Scientist: The target is an M67 family metallopeptidase from Paenibacillus, possibly just one domain of it: MISTSNNRVSSITKSCTKRIIDYCAQQLPYEACGLLLAATDSDMIIDFQPIVNRHEAAEQAFLFDAEQWVHHYFSAIQSGHHVVGIFHSHPAEEASPSQADIEGFIDHQLIYAIVSLKQIDRPQLQFYRFDHAANRFWDCPLMLA
The starting binder is an 80-residue minibinder: LKELKDMAADFVAGLMIGNLNEFPKLFIKKYGKENFKELGDELLEELRKLEKEKNGRVSKEDLKEMAKKVFEEFEKRKNQ

The predicted pose of the binder on its target:
Amino acid sequence: MISTSNNRVSSITKSCTKRIIDYCAQQLPYEACGLLLAATDSDMIIDFQPIVNRHEAAEQAFLFDAEQWVHHYFSAIQSGHHVVGIFHSHPAEEASPSQADIEGFIDHQLIYAIVSLKQIDRPQLQFYRFDHAANRFWDCPLMLA
Amino acid sequence: LKELKDMAADFVAGLMIGNLNEFPKLFIKKYGKENFKELGDELLEELRKLEKEKNGRVSKEDLKEMAKKVFEEFEKRKNQ
């Protein structure tokens, strides 16, 4: 019913941001990754679902484990959640999208979250949306709830 | 634009890098949420077989081919 071309996500809970950052820190020195979840018909991110990073160069890149992705994506839909975005972490870089992050992206309404742990005592979490016309990510700050 | 089976293939192949498309929404609109769970269970079973057959070296093309076959067999069951 709701079009995926319509960007409705506007907020994330404080609890969810803390838990995402804690999870990413636990995965060091590897990039962490996973799903961002909102309740059905909600514009608020309330949860996340970790997915194992199976990339061969996991300290500098991510690749979702296919079995976990299929399982968790379908499970989230069945439990009354919508997958509204993805996240990954940069253990040693800023919270900015890389050129590799741009490649293959086709859903302009997803929220793309990046956690930087470059300064582990001051983690940063940034949100983006992809602008197809400009072929780049733009900042999409979300309200803390 | 694309046939639903081609979107299914692209969706499954895109999962590994976090790329999504409209397939889940269009599938659920046509077949319902319970059938989406059924499809997911079948994809997972076939993915496990494929990973074993390929000794963990499953390519993007392997995923697309597997997803098309699973979806086509699903549709045959629902349209008969």
């Amino acid at each position: 019913m709701i079009s995926t071309s319509n960007n409705r996500v506007s907020s994330i809970t404080k609890s969810c941001t803390k838990r995402i950052i804690d999870y990413c820190a636990q995965q060091l020195p590897y990039e962490a990754c996973g799903l961002l979840l909102a309740a059905t018909d909600s514009d608020m991110i309330i949860d996340f679902q970790p997915i194992v990073n199976r990339h061969e160069a996991a300290e500098q890149a991510f690749l979702f484990d296919a079995e976990q992705w299929v399982h968790h994506y379908f499970s989230a839909i069945q439990s009354g959640h919508h997958v509204v975005g993805i996240f990954h972490s940069h253990p040693a870089e800023e919270a900015s999208p890389s050129q590799a992050d741009i490649e293959g992206f086709i859903d302009h309404q997803l929220i793309y979250a990046i956690v930087s742990l470059k300064q582990i005592d001051r983690p940063q979490l940034q949100f983006y949306r992809f602008d197809h016309a400009a072929n780049r990510f733009w900042d999409c700050p979300l309200m803390l709830a | 634009l694309k046939e639903l089976k081609d979107m299914a293939a692209d969706f499954v192949a895109g999962l590994m890098i976090g790329n999504l498309n409209e397939f889940p929404k269009l599938f659920i609109k046509k077949y319902g949420k319970e059938n989406f769970k059924e499809l997911g269970d079948e994809l997972l079973e076939e993915l496990r077989k494929l990973e074993k057959e390929k000794n963990g070296r499953v390519s993007k093309e392997d995923l697309k081919e597997m997803a098309k076959k699973v979806f086509e067999e699903f549709e045959k069951r629902k349209n008969q």
Everything said here about binding is read from predicted structures, and none of it has been measured. Give me a call on N19T with E51Q: keep, cut, or indifferent? The binder's Asn19, in a loop, hydrogen-bonds to the backbone of the target's Gly104 and touches Phe105. Glu51, on helix 3, forms a salt bridge with the target's Arg54.

Colleague: Indifferent; predicted binding is flat, so neither mutation is carried forward. Thr19 now rests on the target's Ile106, and Gln51 makes only faint contact with Ala66 and Glu67. Glutamine has no charge to pair with Arg54, so that salt bridge probably adds little here.

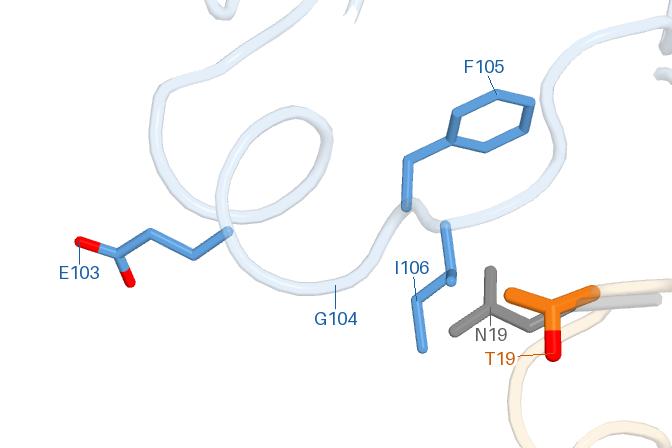
N19T in close-up, with the old side chain in gray, the new one in orange and the target's Gly104, Phe105 and Ile106 among the residues in blue. Each close-up shows one of several predicted models, with close polar atoms joined by dashes; a bond that most other predictions lack is treated as absent in the text.

Scientist: I'd welcome your opinion on whether K33N plus L47A pushes the predicted affinity up or down. Both sit on helix 3. Lys33 lies against the target's Ile77 and Gln78 and hydrogen-bonds to the backbone of Ile77, while its own backbone bonds to Gln78. Leu47 covers Ala66 and Glu67.

Colleague: Down, by the prediction, and the best design so far stays as it was. The model doesn't settle on a reliable arrangement for this mutant, so its new contacts can't be read. Both side chains become shorter, which may leave the helix with less to hold on to, but the pair can't be split.

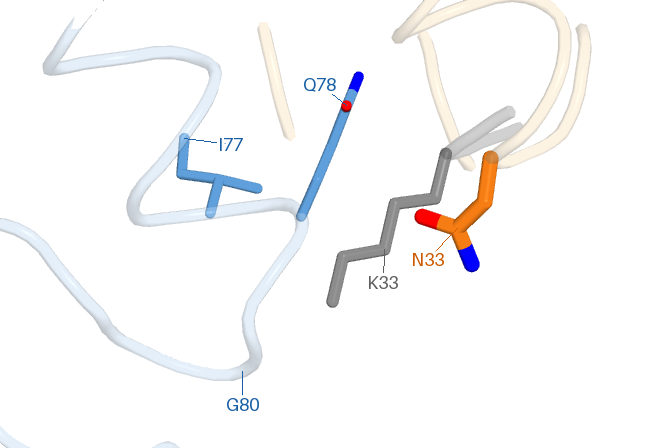
K33N in close-up, with the target's Ile77, Gln78 and Gly80.

Scientist: Is the K33E, F36Y variant predicted to bind the target more strongly? Lys33 has the contacts just described, and Phe36, one turn along helix 3, sits against the target's Tyr73, Phe74 and Ile77.

Colleague: No, its predicted binding is comparable, and the best design so far is unchanged. Glu33 finds no lasting partner on the target. Tyr36 keeps Phe74 and Ile77 but gives up Tyr73, and Glu51 loses its salt bridge with Arg54. Tyrosine is still aromatic, which may be why position 36 tolerates it.

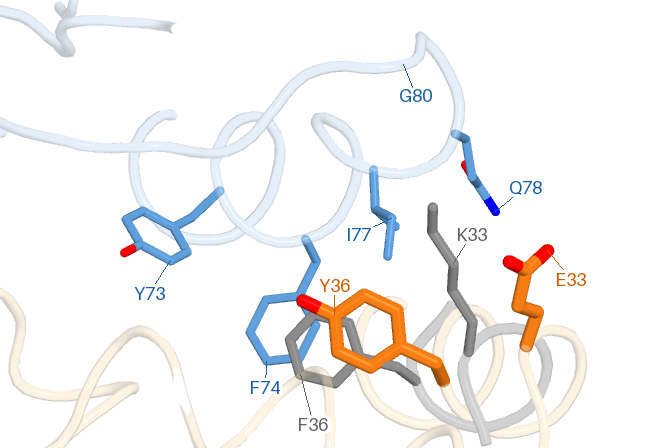
F36Y and K33E in close-up, with the target's Tyr73, Phe74, Ile77 and Gln78 among the residues drawn.

Scientist: Give me a call on G40F with L44Y: keep, cut, or indifferent? On helix 3, Gly40 only grazes the target's Val70 and Phe74, while Leu44 is pressed against Glu67 and Val70.

Colleague: Cut; binding is expected to worsen, so Gly40 and Leu44 stay. The prediction gives no trustworthy placement for this mutant, so there are no new contacts to compare. Both new side chains are bulkier, and the helix may no longer fit as closely. Which one matters more is unknown.

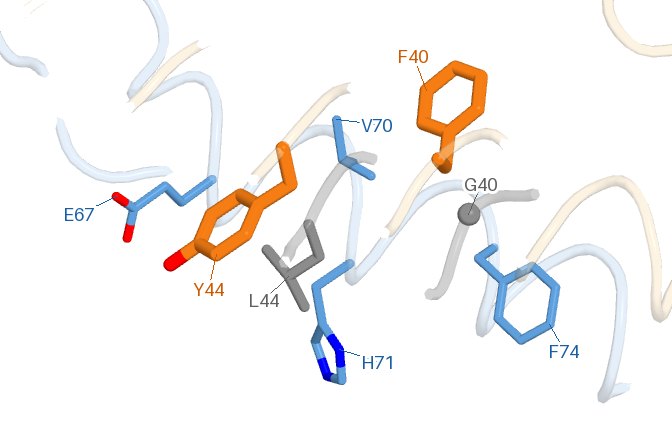
L44Y and G40F in close-up, with the target's Glu67, Val70, His71 and Phe74.

Scientist: I'd welcome your opinion on whether M16Y plus N19D pushes the predicted affinity up or down. Both are in the loop after helix 1. Met16 touches the target's Leu63 and shares a backbone hydrogen bond with Phe64. Asn19 bonds to the backbone of Gly104 and touches Phe105.

Colleague: Up, and by a large predicted margin. Both mutations are carried forward. The binder shifts on the target, so much changes at once. Tyr16 has no lasting contact, and Asp19 sits near the target's Asp107, a like charge that should not help by itself. Elsewhere, Phe11 gains a backbone hydrogen bond to Trp69, and Asn21 gains hydrogen bonds to Tyr73 and to the backbone of Val83. The predicted gain probably comes from the new placement, though the contacts don't say which mutation causes it.

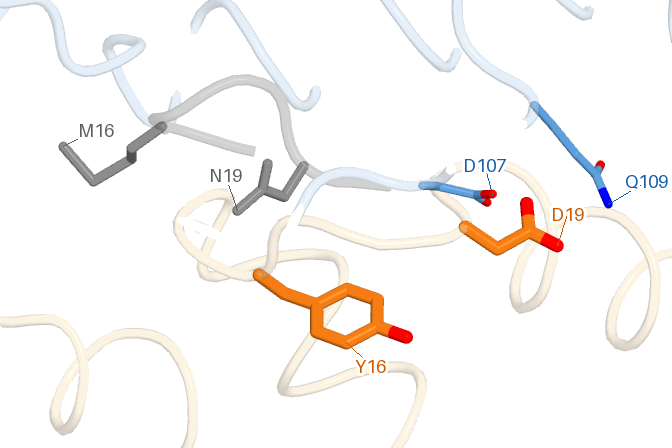
M16Y and N19D in close-up, the old binder laid onto the new pose, with the target's Asp107 and Gln109.

Scientist: Is the L1M, F11M variant predicted to bind the target more strongly? Leu1, at the start of the chain, touches nothing steadily. Phe11, on helix 1, lies against the target's Trp69, Tyr73 and Phe74, with its backbone bonded to Trp69.

Colleague: Yes, it is predicted to bind more strongly, and both mutations join the best design so far. Met1 still has no steady contact, and Met11 keeps every contact Phe11 had. The binder's Leu20 gains contact with Tyr73 and Val83, plus a backbone hydrogen bond to Tyr73, while Asn21 loses its bond to Tyr73. Leu20's extra greasy contact may account for the predicted gain, but that is an inference.

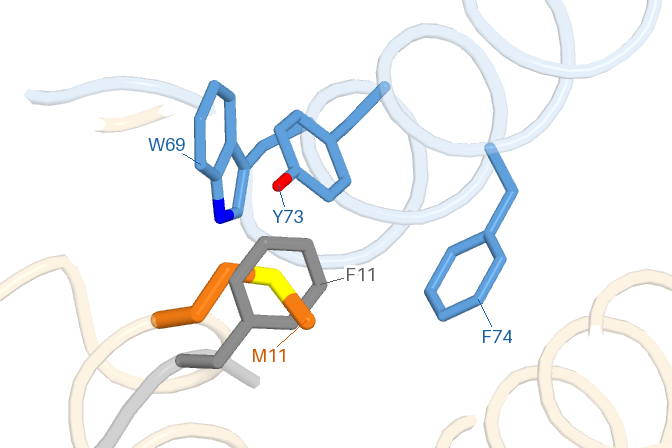
F11M in close-up, with the target's Trp69, Tyr73 and Phe74.

Scientist: Give me a call on F36K with G40A: keep, cut, or indifferent? In the shifted pose, Phe36 touches the target's Phe74, Ile77 and Gln78, and Gly40 just brushes Phe74.

Colleague: Cut; predicted binding worsens badly, and Phe36 and Gly40 remain. No dependable pose emerges, so the new contacts are unknown. Lysine puts a positive charge where a greasy ring faced Phe74 and Ile77, which is a likely reason, though G40A came along with it.

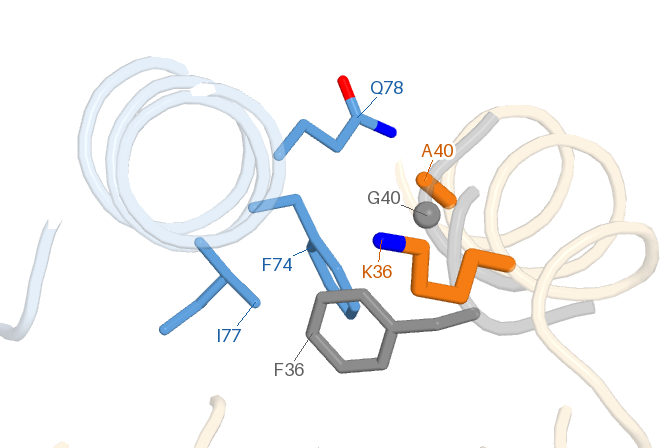
F36K and G40A in close-up, with the target's Phe74, Ile77 and Gln78.

Scientist: I'd welcome your opinion on whether V12A plus F36S pushes the predicted affinity up or down. Val12, on helix 1, rests on the target's Val70. Phe36 has the contacts we just covered.

Colleague: Down, and steeply, according to the model; neither is kept. Ser36 keeps only a hydrogen bond to Gln78, and Ala12 makes slight contact with Trp69. The binder's Phe23 and Ile28 pick up Phe74 and Ile77, but its Leu63 lets go of Ala66. Both new side chains are smaller, so the likely cost is lost greasy contact.

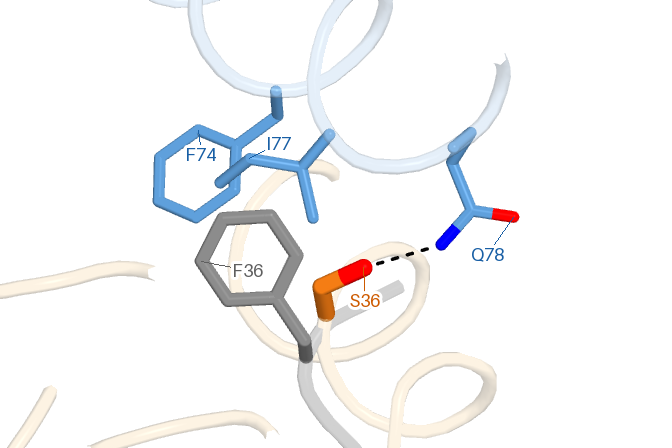
F36S in close-up, with the target's Phe74, Ile77 and Gln78.

Scientist: Is the Y16F, G18A variant predicted to bind the target more strongly? Both are in the loop. Tyr16 skims the target's Ile106 and Asp107, and Gly18 skims those two and His108.

Colleague: No, its predicted binding is comparable, so Tyr16 and Gly18 stay. Phe16 sits more firmly on Ile106 and Asp107, while Ala18 has only light contact with Asp107. Neither change is large: one drops a hydroxyl and the other adds a methyl.

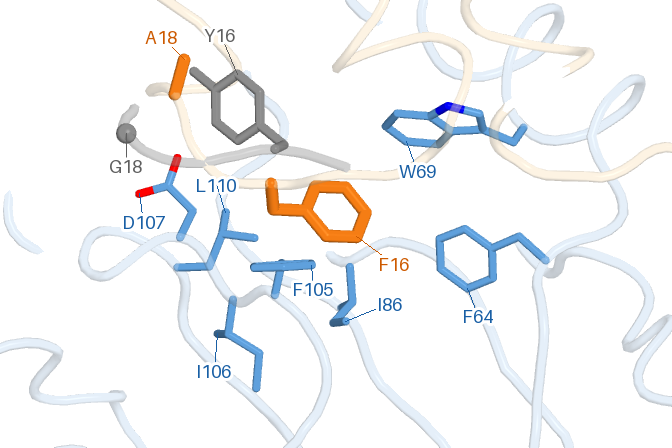
Y16F and G18A in close-up, with the target's Phe105, Ile106 and Asp107 among the residues drawn.

Scientist: Give me a call on G14N with I17S: keep, cut, or indifferent? They share that loop. Gly14 lightly meets the target's Gly104 and Phe105, and Ile17 lightly meets Ile106.

Colleague: Indifferent; binding is predicted to hold level, and the best design so far stands. Asn14 gains contact with Trp69, Ser17 lightly touches Asp107 and His108, and Leu20 loses Tyr73. The old contacts were slight, so there was probably little to lose at either position.

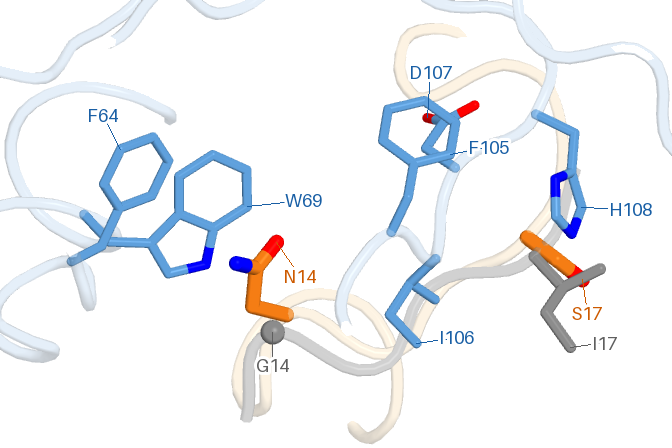
G14N and I17S in close-up, with the target's Trp69, Phe105, Ile106 and Asp107 among the residues drawn.

Scientist: I'd welcome your opinion on whether Y16S plus R48E pushes the predicted affinity up or down. Tyr16 only skims Ile106 and Asp107. Arg48, on helix 3, forms a salt bridge with the target's Glu67.

Colleague: Neither direction, it seems from the prediction, and neither mutation is adopted. Ser16 skims the same two residues. Glu48 now sits near Glu67, like charge by like charge, which would be expected to cost something. The contacts don't explain why the total holds steady.

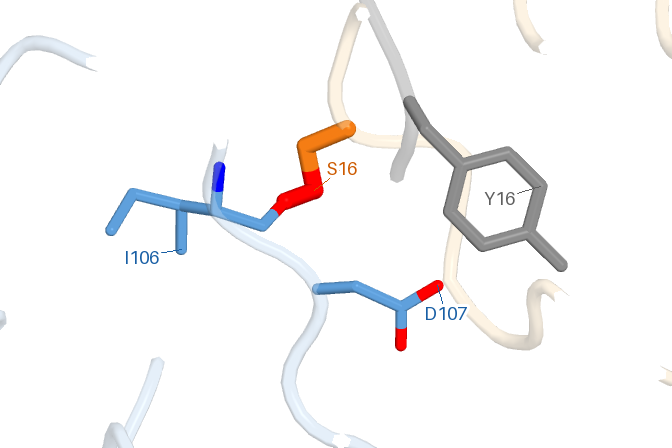
Y16S in close-up, with the target's Ile106 and Asp107.

Scientist: Is the F23Y, L47Q variant predicted to bind the target more strongly? Phe23, on helix 2, makes slight contact with the target's Tyr73. Leu47, on helix 3, covers Ala66 and Glu67.

Colleague: No, it is predicted to bind far more weakly, so both originals stay. Tyr23 gains firmer contact with Tyr73, but Gln47 only grazes Ala66, Glu67 and Val70. Lys33 also loses Gln78, and the binder's Leu63 loses Ala66. Glutamine is polar where leucine was greasy, a plausible cause, though not one this pair can isolate.

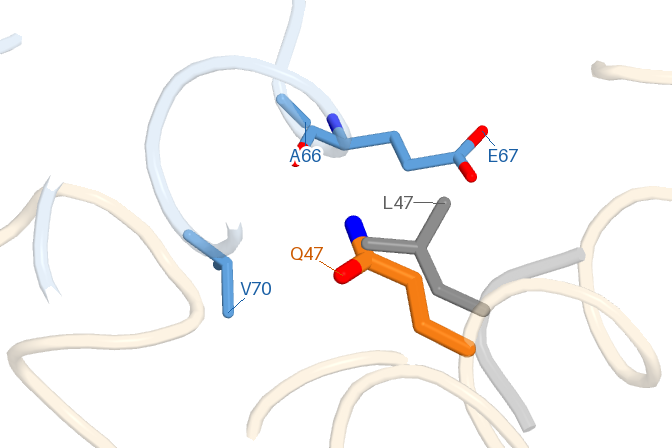
L47Q in close-up, with the target's Ala66, Glu67 and Val70.

Scientist: Give me a call on F23L with K37H: keep, cut, or indifferent? Phe23 barely reaches Tyr73, and Lys37, on helix 3, lies against the target's Gln78.

Colleague: Indifferent; binding is flat in the prediction, and the best design so far doesn't change. Leu23 makes fuller contact with Tyr73, and His37 still covers Gln78. Gly18 gains a backbone hydrogen bond to Gln109, while Pro24 loses Tyr73 and Lys33 loses Gln78. These gains and losses may roughly cancel.

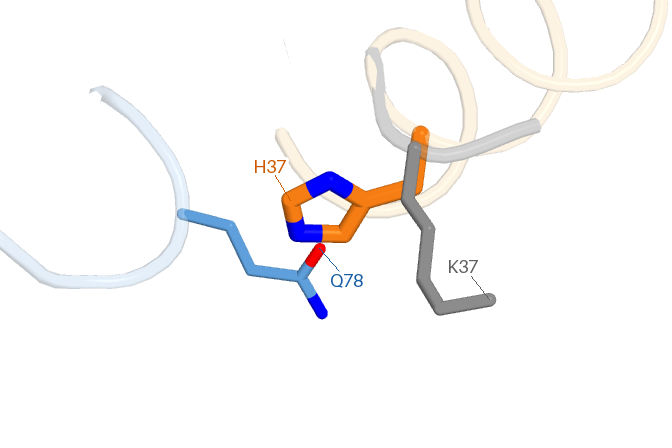
K37H in close-up, with the target's Gln78.

Scientist: I'd welcome your opinion on whether M11F plus L20S pushes the predicted affinity up or down. Met11 touches Trp69, Tyr73 and Phe74. Leu20, in the loop, nestles among the target's Trp69, Tyr73, Val83 and Leu110, and its backbone bonds to Tyr73 and Asp107.

Colleague: Down, with a large predicted loss; Met11 and Leu20 stay. Phe11 keeps Tyr73, Phe74 and the backbone bond to Trp69. Ser20 is left touching only Gln109. Val12 loses Val70, and Asn21 loses its bond to the backbone of Val83. Serine is small and polar, so it probably can't replace leucine in that greasy setting, but M11F may share the blame.

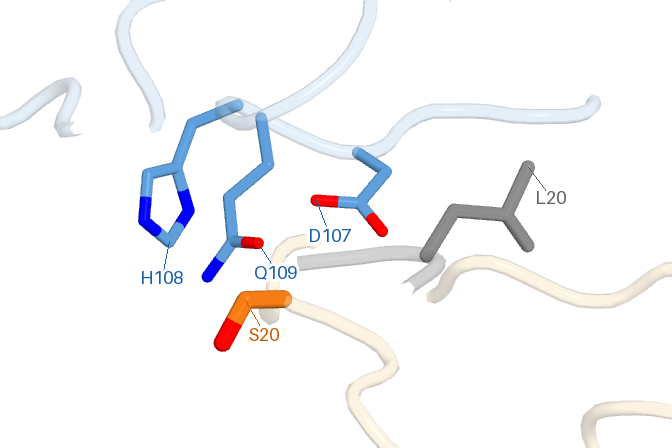
L20S in close-up, the old binder laid onto the new pose, with the target's Asp107, His108 and Gln109.

Scientist: Is the G18Y, P24V variant predicted to bind the target more strongly? Gly18 skims Ile106, Asp107 and His108. Pro24, on helix 2, sits on the target's Tyr73 and Ile77.

Colleague: No, it is predicted to bind much more weakly, and neither is carried forward. Tyr18 makes only slight contact with Asp107, His108 and Gln109. Val24 keeps both of Pro24's partners, yet Met11 loses its packing against Trp69. Tyrosine may be too bulky for the loop at position 18, where alanine was tolerated.

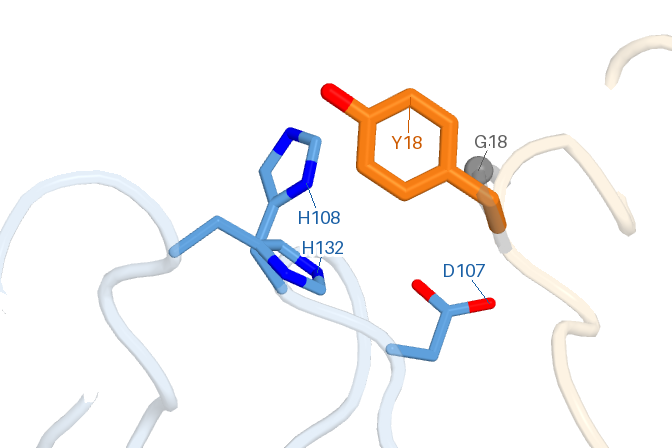
G18Y in close-up, with the target's Asp107, His108 and His132.

Scientist: Give me a call on N21I with F36L: keep, cut, or indifferent? Asn21, on helix 2, touches the target's His82 and bonds to the backbone of Val83. Phe36 covers Phe74, Ile77 and Gln78.

Colleague: Cut; binding is predicted to be far worse, so the best design so far holds. Ile21 turns to the target's Asn6, Asn7, Gln109 and Leu110, and Leu36 keeps Phe74 and Ile77. Met11 loses Trp69 and Phe74, and Leu20 loses Val83. Isoleucine's side chain can't hydrogen-bond, so losing the link to Val83 is one likely cost; losing the ring at 36 may be another.

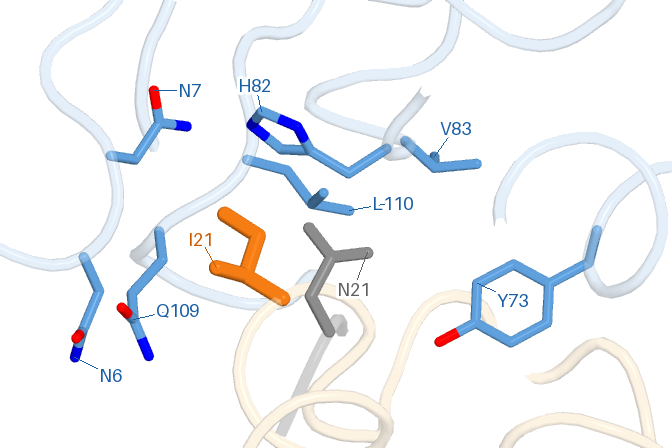
N21I in close-up, with the target's His82, Val83, Gln109 and Leu110 among the residues drawn.

Scientist: I'd welcome your opinion on whether Y16M plus L39R pushes the predicted affinity up or down. Tyr16 skims Ile106 and Asp107, and Leu39, on helix 3, touches the target's Phe74.

Colleague: Neither direction, as far as the model shows, and both originals stay. Met16 skims the same pair. Arg39 has no steady contact, but the binder's Leu43 gains Val70, which may offset the loss.

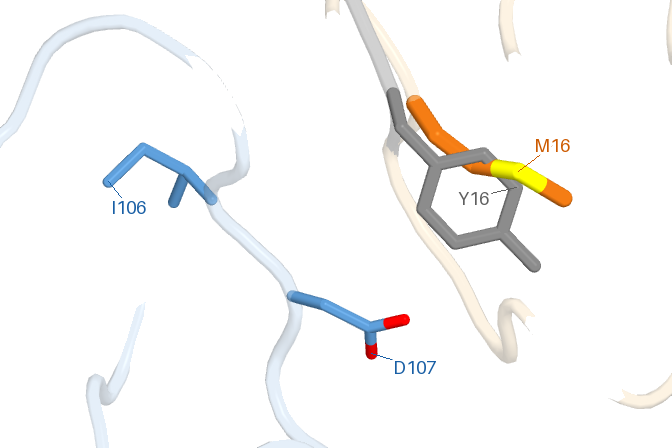
Y16M in close-up, with the target's Ile106 and Asp107.

Scientist: Is the P24R, F36M variant predicted to bind the target more strongly? Pro24 sits on Tyr73 and Ile77, and Phe36 on Phe74, Ile77 and Gln78.

Colleague: No, it is predicted to bind more weakly, and neither is kept. Arg24 touches Ile77 and His82, and Met36 touches Tyr73, Phe74 and Ile77. Lys33 gains a backbone bond to Gln78, but Asn21 loses its bond to the backbone of Val83 and the binder's Leu63 loses Ala66. Methionine is greasy but not aromatic, which may matter at 36.

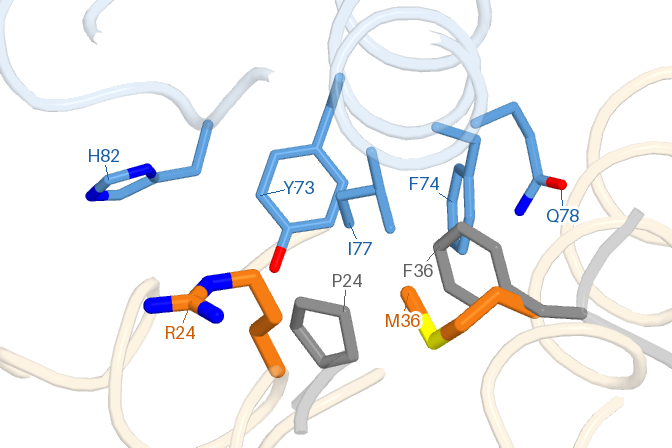
F36M and P24R in close-up, with the target's Tyr73, Phe74, Ile77, Gln78 and His82.

Scientist: Which design ends up best overall, and what does it carry?

Colleague: The one with L1M, F11M, M16Y and N19D, predicted to bind far better than the start: MKELKDMAADMVAGLYIGDLNEFPKLFIKKYGKENFKELGDELLEELRKLEKEKNGRVSKEDLKEMAKKVFEEFEKRKNQ

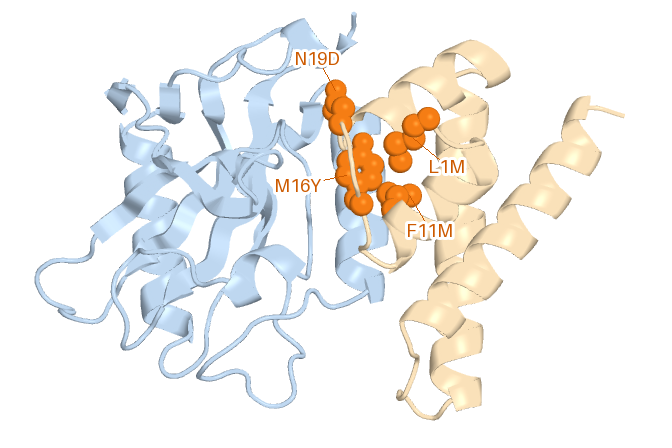
The whole final complex, with the target in pale blue, the binder in pale orange and the side chains that differ from the start as orange spheres.

Scientist: So what does this target want from a binder?

Colleague: The predictions favor a greasy face against the target's Trp69, Val70, Tyr73, Phe74 and Ile77. Position 36 looks happiest with an aromatic: tyrosine held level, while lysine, serine, leucine and methionine all came in losing pairs. Leucine seems best kept at 20, 44 and 47, and methionine does well at 11, though none of these was tested alone. Asn21 suits the edge near Val83, where a side chain that can hydrogen-bond is useful. Pro24 is also worth keeping, since both replacements fell in losing pairs.

The loop is more forgiving. Position 16 accepts tyrosine, phenylalanine, serine or methionine in the new pose, and 18 accepts alanine but perhaps not tyrosine. Asp19 arrived with the largest predicted gain, but its own share is unproven. The salt bridges to Arg54 and Glu67 look expendable. What to avoid, on these predictions, is polar or shrunken side chains in the greasy center, and added bulk where helix 3 or the loop sits close.